# Nanobody variants against EPS8L2

Target, human epidermal growth factor receptor kinase substrate 8-like protein 2 (EPS8L2): MHETSQYHVQHLATFIMDKSEAITSVDDAIRKLVQLSSKEKIWTQEMLLQVNDQSLRLLDIESQEELEDFPLPTVQRSQTVLNQLRYPSVLLLVCQDSEQSKPDVHFFHCDEVEAELVHEDIESALADCRLGKKMRPQTLKGHQEKIRQRQSILPPP

Starting nanobody, numbered sequentially: EVQLVESGGGLVQPGGSLRLSCAASGFTFKNYAMSWVRQAPGKGLEWVATISGSGGSTDYVDSVQGRFTISRDNAKKSLYLQMNSLRAEDTAVYYCTREPFRYYNSVKYLDERGQGTLVTVSS

Every structure and binding outcome here is computed rather than measured.

## 1. Y104M

Q: Is predicted binding diminished in the Y104M candidate?

A: Yes, greatly. In the binder's CDR3, Tyr104 rests against target Ala13, Phe15 and Leu36 and hydrogen-bonds to the backbone of Lys41 and Trp43. Methionine, lacking both ring and hydroxyl, probably cannot anchor the loop, and no reliable complex emerges. The starting design remains the parent sequence.

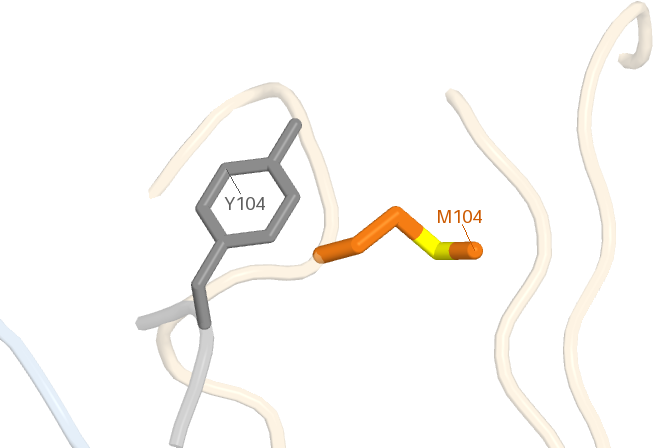
Y104M, with the old side chain gray and the new orange; target residues, blue elsewhere, are too distant to draw. Only one of the repeated predictions is pictured each time, with dashes for its possible hydrogen bonds; the text follows the consensus of the predictions, so the two can differ.

## 2. L110W

Q: Would L110W be worth keeping for binding purposes?

A: Not especially; predicted binding barely changes. Neither leucine nor tryptophan at this CDR3 position holds steady contact with the target. The binder shifts, and its Asn31 replaces Thr28 in hydrogen-bonding to target Glu62. Leu110 stays.

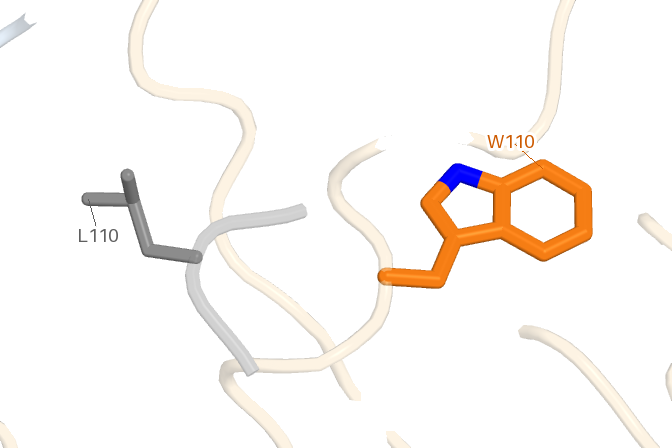
L110W, with no target residue near enough to draw.

## 3. L110F

Q: What is the net effect of altering the parent sequence with L110F?

A: A net gain in predicted binding. Unlike leucine, Phe110 lies against target Gln151 and Ile153 and forms a backbone hydrogen bond with Gln151. Binder Val37 and Val61 also reach target Ile153 and Pro156, respectively. A phenyl ring may fit this stretch better than leucine or the bulkier tryptophan. L110F is carried forward.

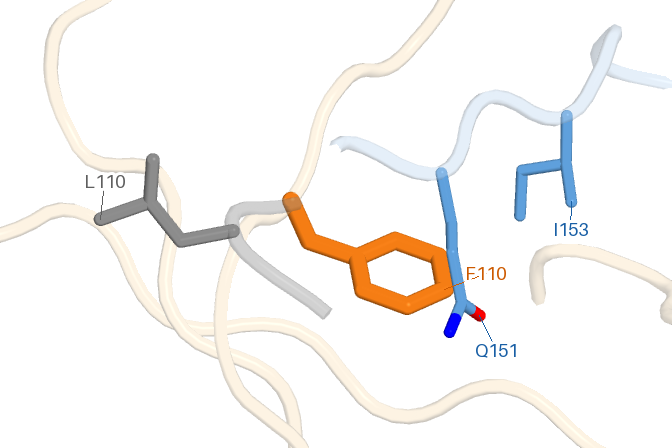
L110F beside target Gln151 and Ile153.

## 4. F110M

Q: How does F110M fare compared with the parent sequence?

A: It is predicted to fare far worse. The ring that met target Gln151 and Ile153 is gone, and the binder's placement becomes uncertain. Methionine is also hydrophobic, so shape or rigidity probably matters. Phe110 stays.

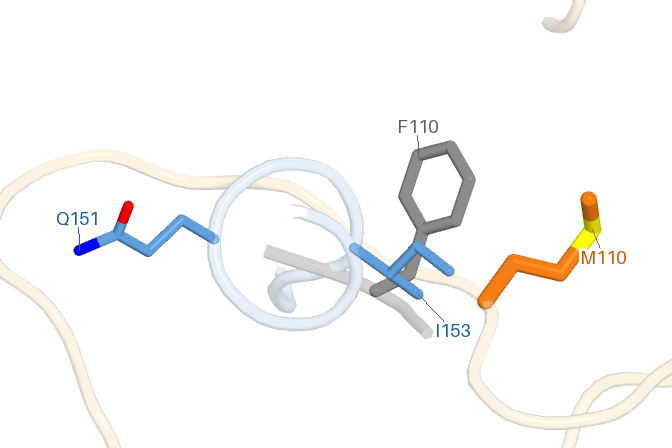
F110M with target Gln151 and Ile153.

## 5. T28N

Q: Should T28N be considered a gain-of-binding mutation?

A: No, it loses much of its predicted binding. In CDR1, Thr28 hydrogen-bonds to target Asp60 and nestles against Ile61 and Glu62. Asparagine yields no dependable docking, perhaps because this loop suits threonine's compact, branched shape. The mutation is dropped.

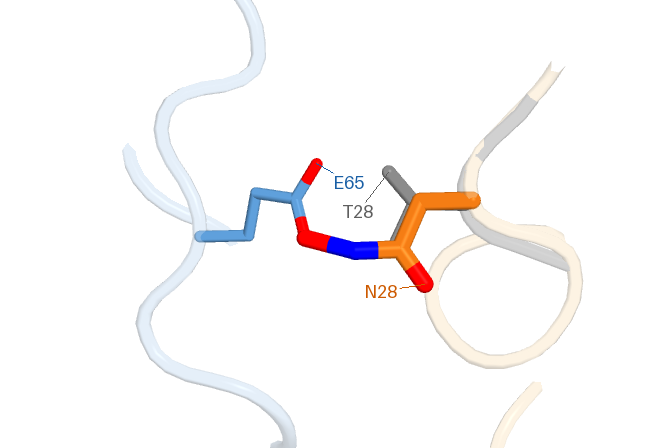
T28N with target Glu65.

## 6. Y32N and N105S

Q: Is the candidate with Y32N and N105S worse at binding than the parent sequence?

A: Yes, far worse in the prediction. CDR1's Tyr32 hydrogen-bonds to target Asp60 and touches Gln45 and Leu67, while CDR3's Asn105 bonds to target Glu21 and the Ile16 backbone. The shorter replacements may fall out of reach, but the complex is uncertain and neither can be blamed alone. Both are dropped.

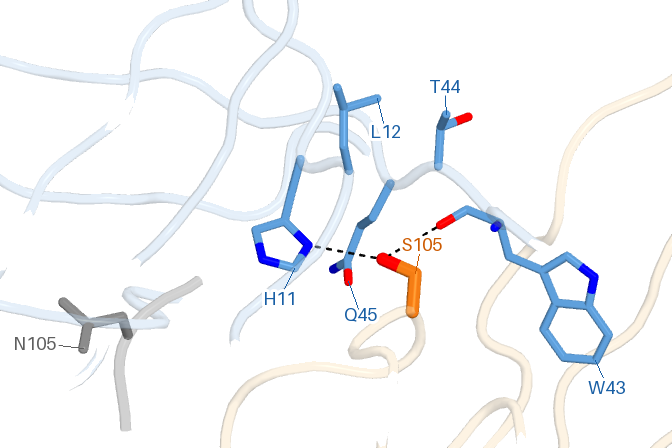
N105S with target His11, Leu12, Trp43, Thr44 and Gln45.

## 7. N105G and V107Y

Q: Is binding diminished with N105G and V107Y?

A: No; it is predicted to be enhanced. In CDR3, Gly105 gives up asparagine's hydrogen bonds and only grazes target Glu21, while Tyr107 keeps valine's contact with target Leu154 and adds Ile16. Binder Lys30 gains a salt bridge to target Glu62. The larger ring may compensate for the lost side chain, though the mutations' effects are not separated. Both join the parent sequence.

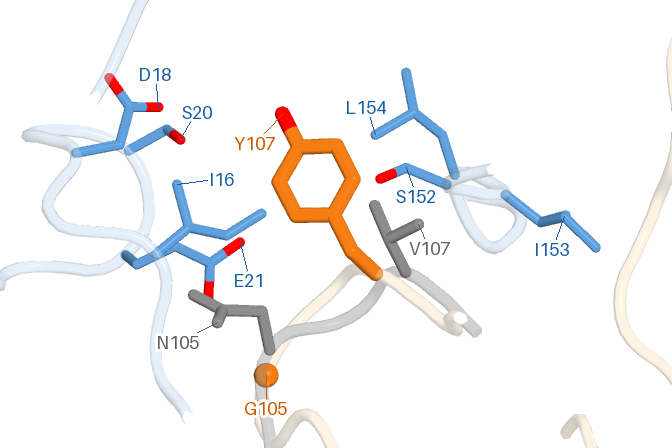
V107Y and N105G amid target residues including Ile16, Glu21 and Leu154.

## 8. S106E and K108A

Q: Would S106E and K108A be worth keeping?

A: No, predicted binding declines sharply. CDR3's Ser106 hydrogen-bonds to target Glu21; glutamate loses that bonding and may be repelled. Lys108 lies along target Ile153, pairing backbones, whereas Ala108 pairs with Gln151 instead. Either mutation could be responsible, and neither is kept.

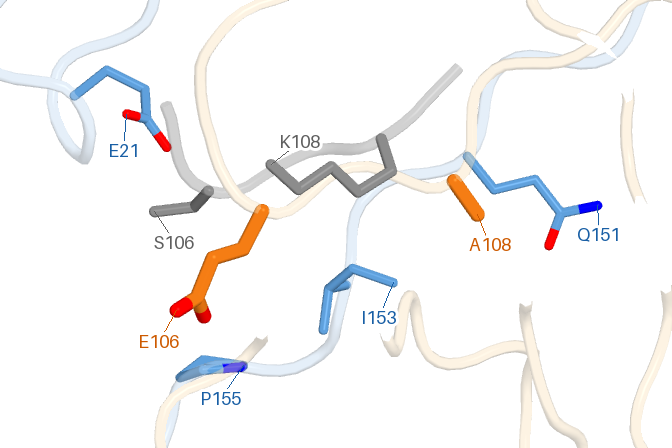
K108A and S106E with target Glu21, Gln151, Ile153 and Pro155.

## 9. Y107V and F110T

Q: What is the net effect of Y107V with F110T?

A: A large net loss in predicted binding. CDR3 surrenders the rings that meet target Ile16, Leu154 and Gln151, and no convincing arrangement remains. The smaller side chains plausibly cover too little of this surface. The parent sequence stands.

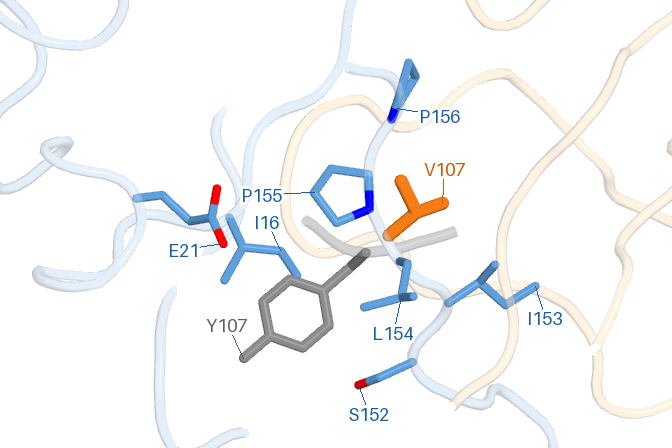
Y107V with target residues including Ile16, Glu21 and Leu154.

## 10. N31D and Y107V

Q: How does the candidate with N31D and Y107V fare?

A: Far worse, by prediction. CDR1's Asn31 sits lightly beside target Asp60 and Glu62, where aspartate could be repelled. Valine removes the ring that reaches target Ile16, which may matter more now that binder position 105 is glycine. The docking is too uncertain to settle either idea, and both mutations are dropped.

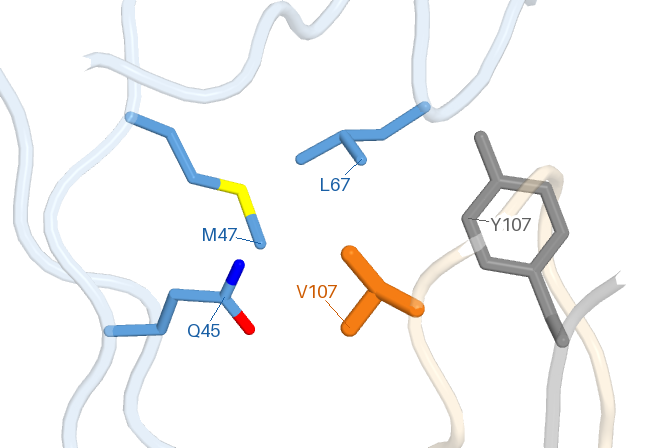
Y107V with target Gln45, Met47 and Leu67.

## 11. T97L and R102W

Q: Should T97L with R102W count as a gain-of-binding candidate?

A: No, modelled binding falls steeply. In CDR3, Thr97 has no stable target contact, but Arg102 pairs backbones with target Thr14 and leans on Trp43. Added bulk at either position might distort the loop, leaving the binder without a credible placement. Neither mutation is retained.

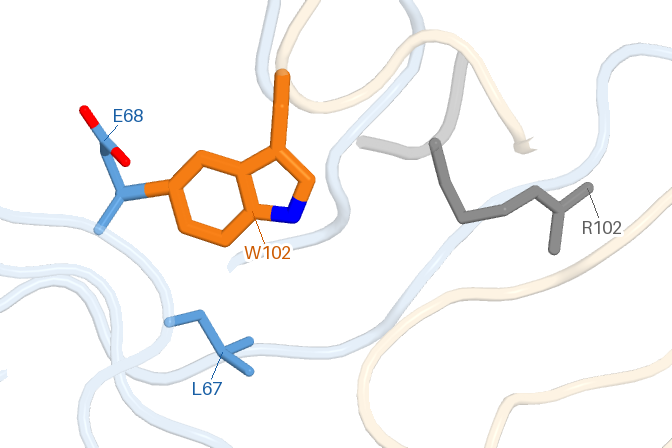
R102W with target Leu67 and Glu68.

## 12. I51L and T97V

Q: Is the candidate with I51L and T97V worse at binding than the parent sequence?

A: Yes, it is predicted to be worse. CDR2 position 51 only brushes target Trp43 with either side chain, and position 97 still lacks steady contact. Some framework contacts rearrange, but they do not clearly explain the decline. The parent sequence is unchanged.

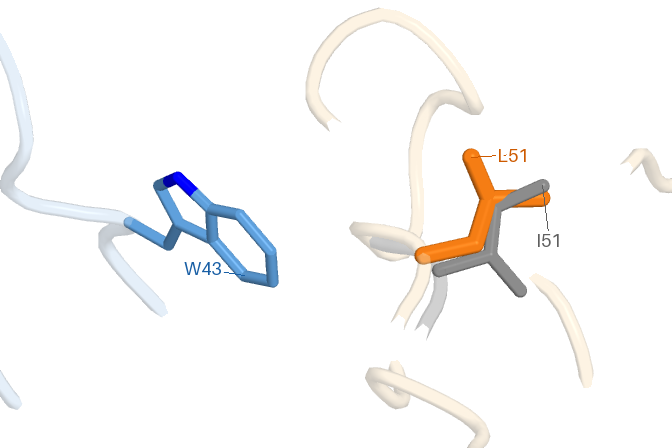
I51L beside target Trp43.

## 13. T97A and E112K

Q: Is binding diminished with T97A and E112K?

A: No; computed binding is enhanced. Ala97, like threonine, makes no lasting contact. Also in CDR3, Lys112 skims target Glu65, where Glu112 had no steady partner. Charge reversal may suit that acidic neighbour, but the binder also shifts and sheds contacts with target Ile153 and Pro156, so the cause is unclear. Both mutations are kept.

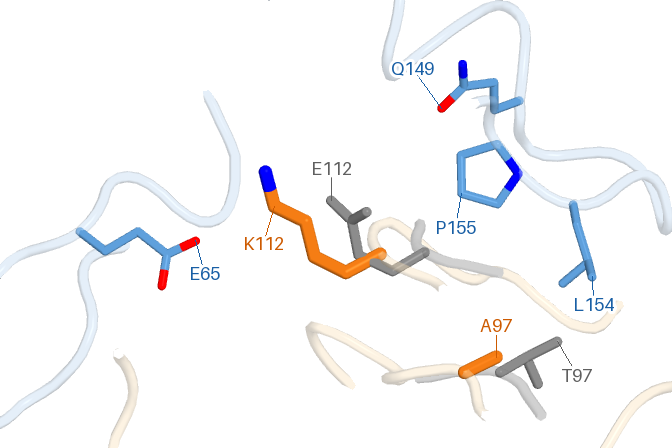
E112K and T97A with target Glu65, Gln149, Leu154 and Pro155.

## 14. A33L and Y104F

Q: Would A33L and Y104F be worth keeping?

A: No, predicted binding declines. CDR1's Leu33 keeps alanine's contact with target Trp43 and adds Gln45. Phe104 preserves the ring's contacts and adds target Ile42, but cannot hydrogen-bond to the Lys41 and Trp43 backbone. The binder shifts, and its Tyr32 loses the bond to target Asp60. Lost hydrogen bonds may outweigh the extra packing, though neither mutation is tested alone.

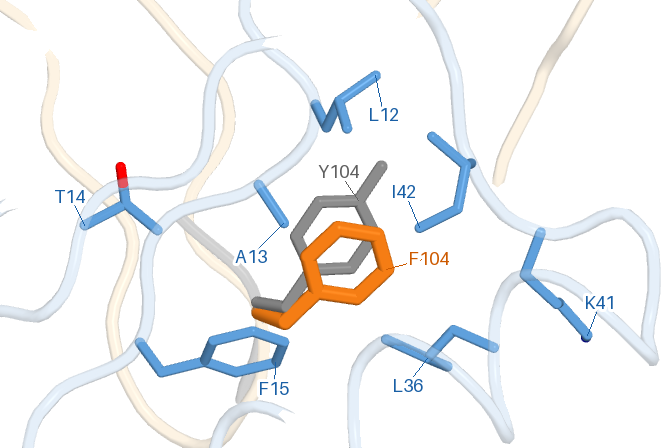
Y104F with target residues including Ala13, Phe15, Leu36, Lys41 and Ile42.

## What the target wants

The best design carries T97A, N105G, V107Y, L110F and E112K, and is predicted to bind far better than the start: EVQLVESGGGLVQPGGSLRLSCAASGFTFKNYAMSWVRQAPGKGLEWVATISGSGGSTDYVDSVQGRFTISRDNAKKSLYLQMNSLRAEDTAVYYCAREPFRYYGSYKYFDKRGQGTLVTVSS

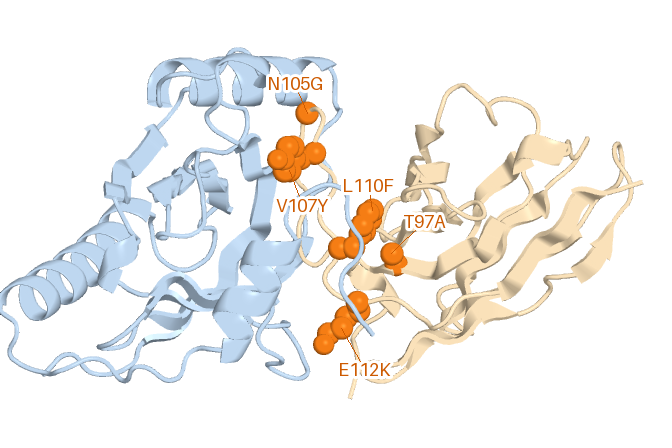
The final complex, with the target pale blue, the binder pale orange and mutated side chains as orange spheres.

The predictions favor an aromatic CDR3. Binder Phe101, Tyr103 and Tyr104 cover the target strand around Thr14, with Arg102 and Tyr104 pairing to its backbone. Position 104 appears to want both ring and hydroxyl. Binder Ala33, Thr50, Ser52 and Ser57 accommodate target Trp43 with small side chains.

The target's acidic residues favor hydrogen-bond donors or positive charge: binder Thr28 and Tyr32 at Asp60, Ser106 at Glu21, and Arg98 at Glu65. Gly105 with Tyr107, and Ala97 with Lys112, are favored as pairs. Phenylalanine ranks highest of the residues tried at 110, although it is not among the final complex's steady contacts.

The predictions disfavor methionine at binder positions 104 and 110 and asparagine at 28. Less certainly, because the mutations come paired, they argue against acids at 31 or 106, smaller residues at 32 or 107, and added bulk at 33, 97 or 102.